# Fitting a minibinder to the strands of a DUF5666 protein

An arginine sat among the strands of the target, a DUF5666 domain-containing protein from Burkholderiales, where it met both a loop and a helix of a 69-residue minibinder. All structures here were computed, and changes in binding reflect how a prediction model rated each interface, not measurements.

Target: MKRLLTTTLAAAALCGGLAWAHGDEKARHGGLVQMAGEVKFELVTKGDTVELYLDDHGQTMPTSKLSGKLTVLSGSSKSEAKLEPATGDKLVAKGVKLSKGDKVIALVTTEDKKTSSARFVIK

Starting binder: QRPKSNGQFNERRVKALEKTFDAIVEEMKKNPGLSDDDTEKILEKYAKKYAKPEDADYIVDFLVNFFNA

The predicted pose of the binder on its target:
Amino acid sequence: MKRLLTTTLAAAALCGGLAWAHGDEKARHGGLVQMAGEVKFELVTKGDTVELYLDDHGQTMPTSKLSGKLTVLSGSSKSEAKLEPATGDKLVAKGVKLSKGDKVIALVTTEDKKTSSARFVIK
Amino acid sequence: QRPKSNGQFNERRVKALEKTFDAIVEEMKKNPGLSDDDTEKILEKYAKKYAKPEDADYIVDFLVNFFNA
């Protein structure tokens, strides 16, 4: 798409601000991205709900048979929340309110009992 | 210290990671303000206690980079 209402190539701004400037480990859902081996974790916060998306080799992993856990360290206070499958394409932890600076370990266990893990710092 | 990787864990490694994590959190509650160096030493102690030798360095690397992030 070419932005012709102004001069385009100036470059930095491409189109509308929606999906722009994504790299190969880019967010697809506006969240924080971390790689765990070949699996891309994307962590999205929505109020008191945390959503986790997983991509394996560029494909969204089906989540219906996955399980997981968030471990949150806020200062010296630890909490845990279960990640449960939702809608086939994400894991969801409810009742989790993340604040800037919180540190999170996300663990996701597949049907074959292998676990992928990622660390996040909430911004 | 650079994060080595978020990682893939088998069930054995997950159990050791969780035990090591819980132990260090209890130490932090007892000793608020642990230095980064003291935190790493404690992580090494507990990882060696709970993990097989081939897993211990991986667990320490993962948790050091978690706590020092």

That arginine, target R119, hydrogen-bonded to binder N6 and lay against binder F62 and F66. Nearby, the binder's N-terminal loop paired with the target backbone at T115 and S117. Each mutant was compared with the parent sequence, the best design up to that point.

## 1. D61Y and F66Y

With D61Y and F66Y in helix 3, computed binding went down sharply. Binder D61 had only grazed target R119, whereas F66 had nestled among target L73, K103, V104, I105 and R119. A tyrosine hydroxyl may be awkward to bury there, but no reliable pose emerged, and neither substitution could be blamed alone.

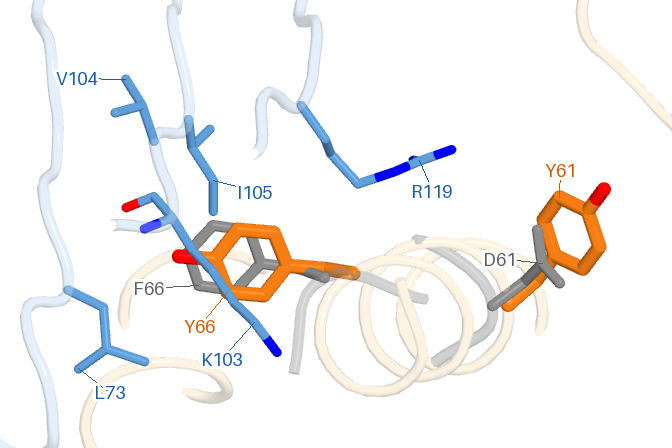
F66Y and D61Y, with old side chains gray, new ones orange, and target L73, K103, V104, I105 and R119 blue. Each close-up shows one of several predicted models, with close polar atoms joined by dashes; the text counts only contacts that most of the models share.

## 2. N68F

N68F, at the end of helix 3, left computed binding about level, so the parent sequence stayed. Asparagine and phenylalanine both merely brushed target K103, suggesting that the ring found little surface to cover.

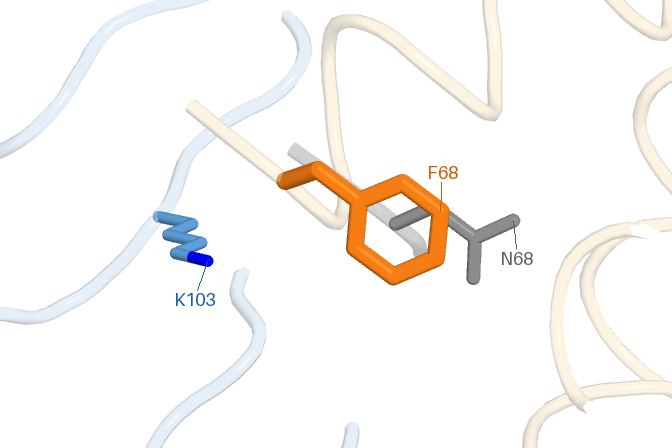
N68F beside target K103.

## 3. K29L

The helix 1 substitution K29L sent computed binding far down. The lysine had scarcely reached target S76, and the mutant could not be placed with confidence. So faint a contact did not explain the loss.

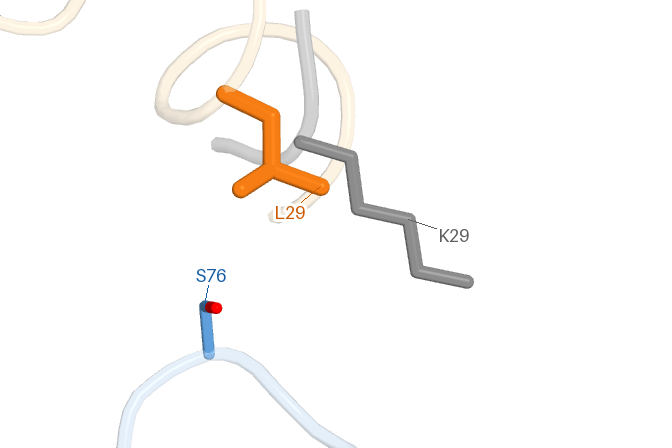
K29L beside target S76.

## 4. V14A and F62Q

Combining V14A in helix 1 with F62Q in helix 3 brought computed binding down steeply, leaving no dependable pose. Binder V14 had rested on target T115, and F62 on target I105, S117 and R119. Both substitutions removed nonpolar surface, so either could have contributed.

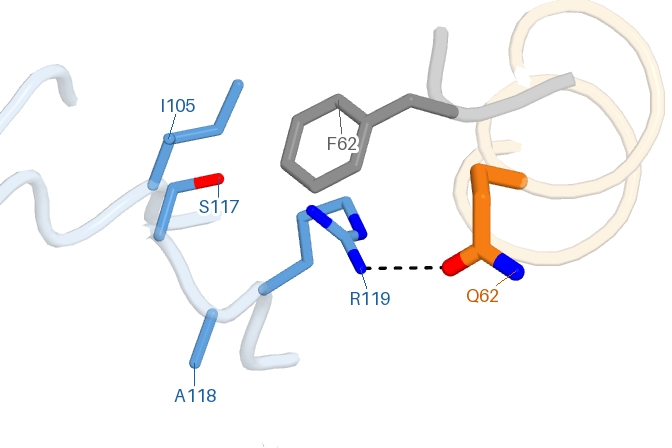
F62Q with target I105, S117, A118 and R119.

## 5. P3Q

After P3Q in the N-terminal loop, computed binding hardly moved, and the substitution was not kept. Neither residue made a lasting target contact. Binder N6 lost its contacts with target Q34, A36 and A118, while binder K29 settled against target S76.

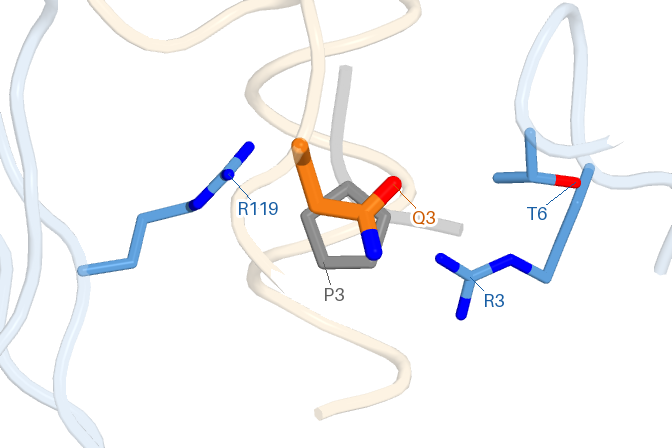
P3Q with target R3, T6 and R119, the old binder overlaid on the new pose.

## 6. E18G and F62P

E18G and F62P together drove computed binding far down. They removed binder E18's salt bridge to target K69 and the F62 ring that had covered target I105. Glycine and proline also tend to destabilize helices, but with no trustworthy pose and two substitutions, these possible causes could not be separated.

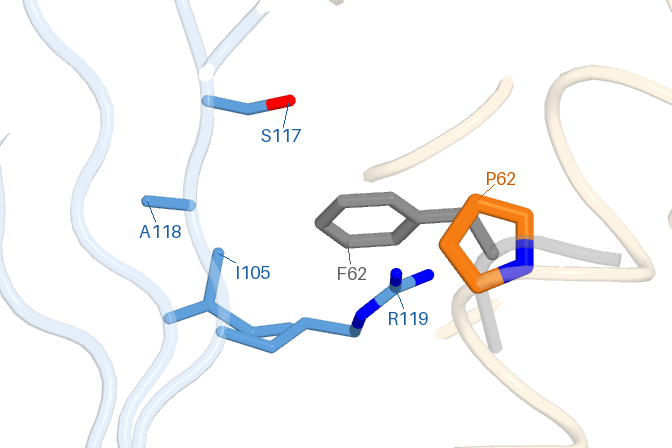
F62P overlaid on the earlier pose, with target I105, S117, A118 and R119.

## 7. F66V

With F66V alone, computed binding went down. Valine still touched target K103, I105 and R119 but no longer reached L73 or V104. The side chain remained hydrophobic, so it was probably too short to span the patch.

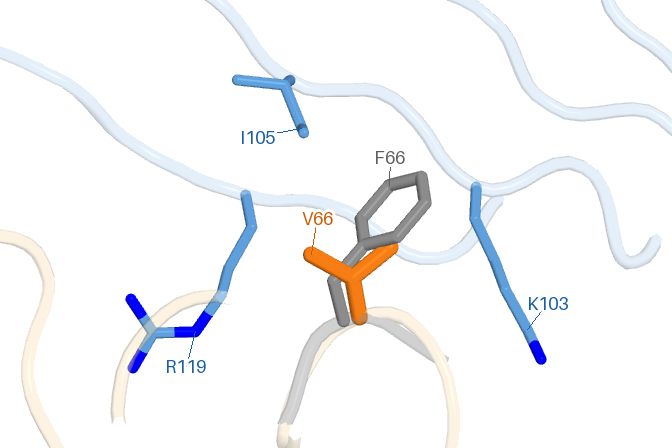
F66V with target K103, I105 and R119, the old binder overlaid on the new pose.

## 8. G7P

The loop substitution G7P took computed binding up and entered the parent sequence. Glycine's backbone had hydrogen-bonded to target S117, whereas proline only skimmed target T115 and S117 in this model. Binder Q8 gained packing against target T115, but binder N6 lost several contacts. The contacts did not readily explain the gain; proline may have stiffened the loop in a useful shape.

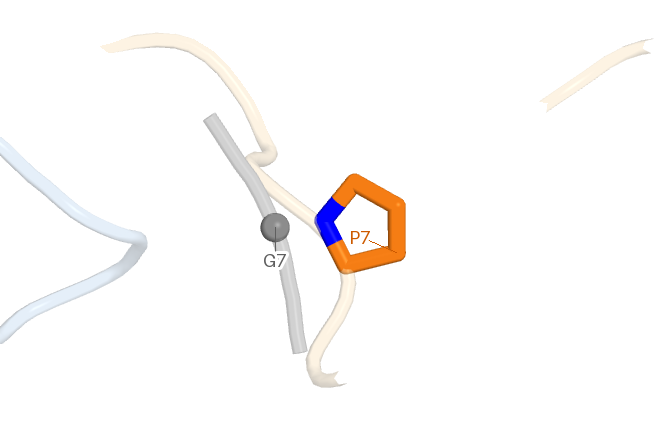
G7P, with the old binder overlaid on the new pose.

## 9. F21L

F21L in helix 1 made little difference to computed binding and was not adopted. Phenylalanine had lain across target T71, K78 and I105, while leucine touched only K78. Binder V25 gained contact with that same lysine, perhaps compensating.

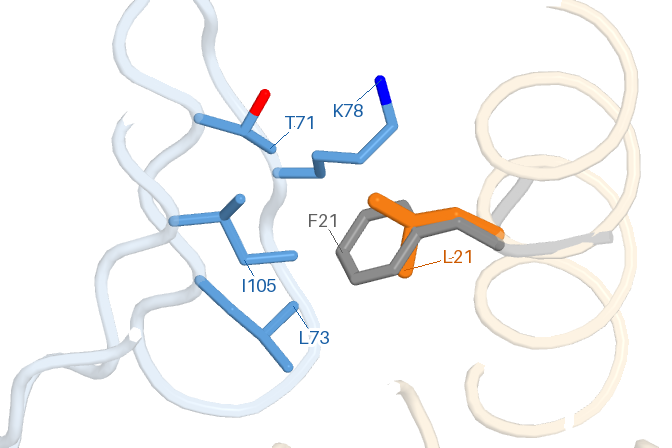
F21L with target T71, L73, K78 and I105.

## 10. Q8V

With Q8V in the loop, computed binding held roughly steady, and the parent sequence stood. Valine kept glutamine's contact with target K114 but lost the packing on T115 and the hydrogen bond to S116. Those seemed dispensable, at least with binder F9 now leaning on target S117.

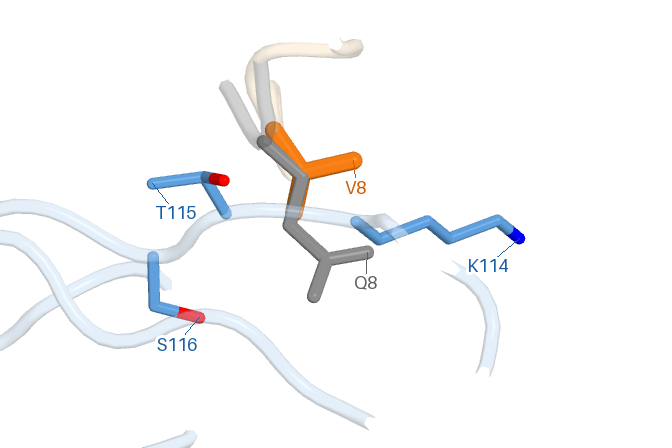
Q8V with target K114, T115 and S116.

## 11. F66V

When F66V was repeated in the parent sequence carrying P7, computed binding went down sharply. The ring that had stretched from target L73 to R119 was gone, and this time no convincing pose formed. Valine again appeared too small.

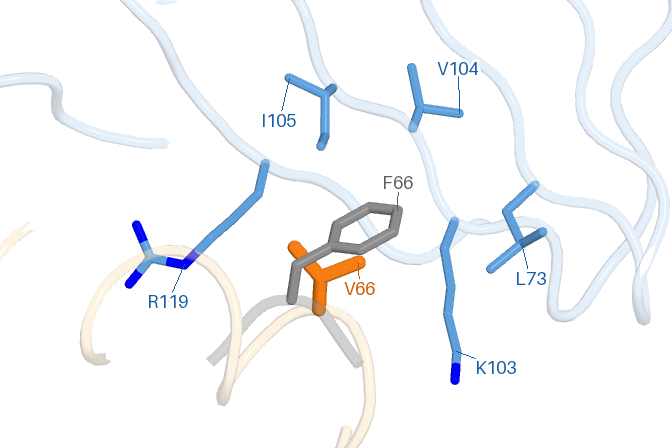
F66V with target L73, K103, V104, I105 and R119.

## 12. F21D and K29N

The helix 1 pair F21D and K29N pushed computed binding far down, and the binder's placement became uncertain. Binder F21 had covered target T71, K78 and I105, and binder K29 had rested on target S76. A carboxylate near I105 could be costly, though losing the lysine might also have mattered, as in mutant 3.

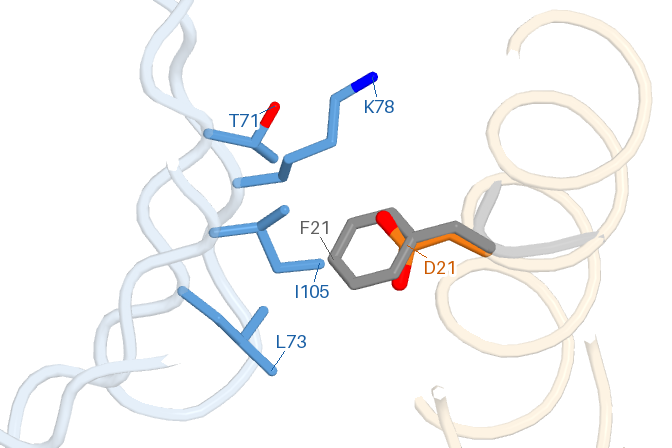
F21D overlaid on the earlier pose, with target T71, L73, K78 and I105.

## 13. P7G and N65D

Under P7G and the helix 3 substitution N65D, computed binding went down. Glycine restored the hydrogen bonds to target S117, and D65 formed a salt bridge with target R119, which N65 had hardly reached. Given mutant 8, losing proline was a plausible cause, although the effect of D65 alone remained unknown.

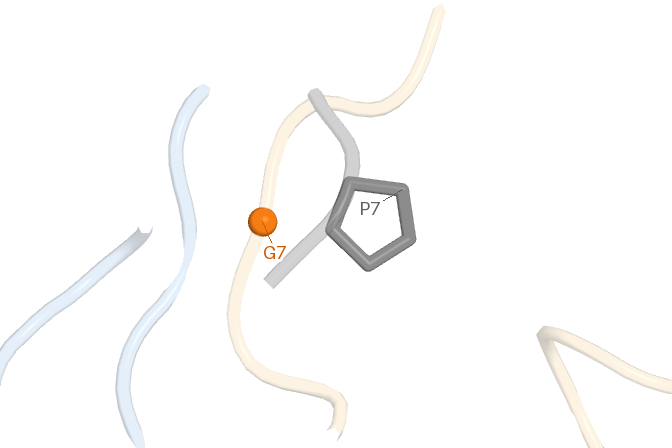
Close-up of P7G in the binder.

## 14. I24M

I24M in helix 1 sent computed binding up substantially and was carried forward. Neither side chain held a steady target contact, but binder F9, M28 and N65 gained packing against target S117, S76 and R119, respectively. Binder D22 also ceased to lie near the like-charged target E80. Methionine may have acted indirectly, by adjusting how the helices fitted together.

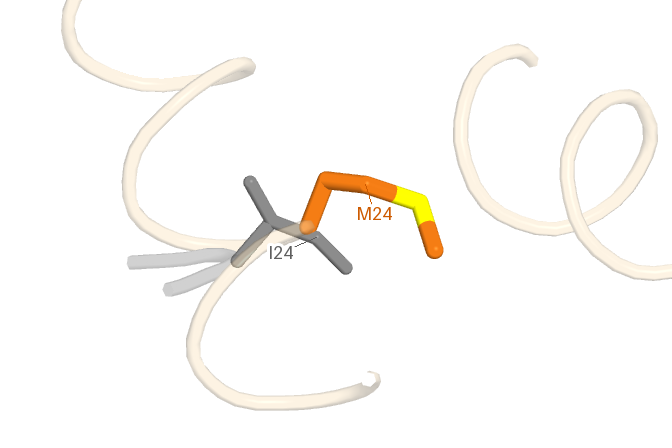
Close-up of I24M in the binder.

## 15. F62Q

On its own, F62Q brought computed binding down heavily. Glutamine hydrogen-bonded to target R119 but lost the ring's packing on I105, S117 and R119. The pose shifted, and binder Q8, F9 and E11 lost contacts too, suggesting that the phenylalanine helped position the whole binder.

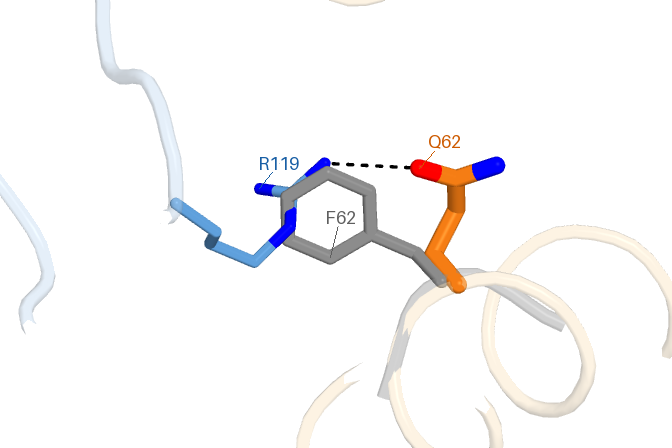
F62Q with target R119, the old binder overlaid on the new pose.

## 16. Y58I and D61N

With Y58I and D61N in helix 3, computed binding went up, and both were kept. Before and after, binder position 58 had no stable target contact and position 61 only grazed target R119. Elsewhere, binder S5 and N6 gained hydrogen bonds to R119 and N6 packed against target A118, while binder N65 lost its packing on R119. The benefit may have been indirect and could not be assigned to either substitution.

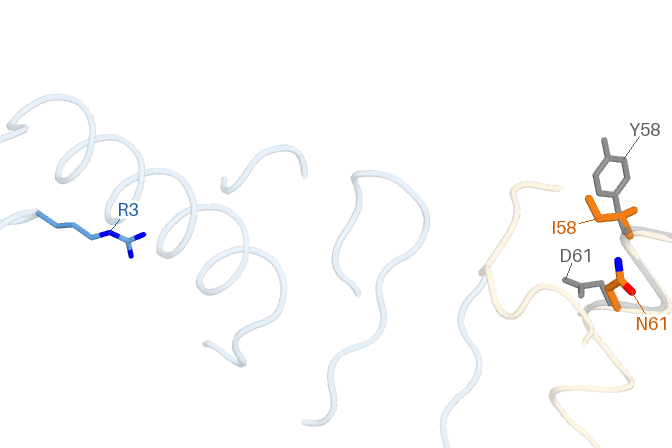
D61N and Y58I with target R3.

## What the predictions favored

Mutant 16 was the best design, carrying G7P, I24M, Y58I and D61N. Its interface was confidently predicted, and its computed binding stood far above that of the start.

Final binder: QRPKSNPQFNERRVKALEKTFDAMVEEMKKNPGLSDDDTEKILEKYAKKYAKPEDADIIVNFLVNFFNA

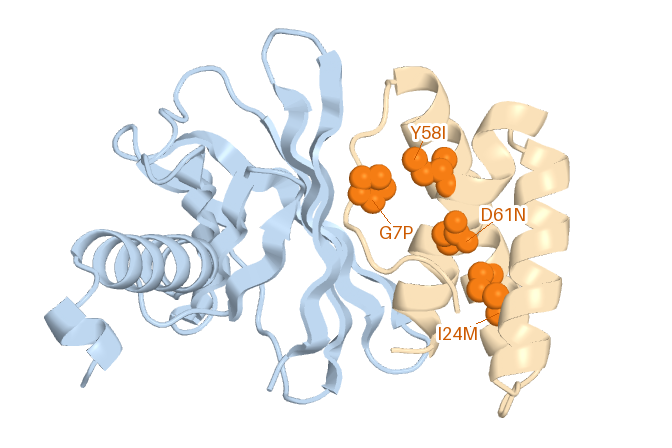
The final complex, with the target pale blue, the binder pale orange and side chains that differ from the start as orange spheres.

The predictions favored large hydrophobic rings at binder positions 62 and 66, covering target I105 and R119, with F66 extending to L73. Glutamine at 62 and valine at 66 lowered computed binding, whereas position 21 accepted either phenylalanine or leucine. Around this center, binder E18 and D22 formed salt bridges with target K69 and K78, though neither was tested alone. Binder K29, beside target S76, was best left as lysine.

In the binder loop, the favored arrangement had N6 hydrogen-bonded to target R119 and a proline at position 7. In the final model, binder P7 and F9 paired with the target backbone at S117 and T115. Away from direct contact, the predictions preferred methionine at 24 and the I58 and N61 pair. For this target, they favored preserving the aromatic center, avoiding polar or small replacements there, and tuning the loop and helices that presented it.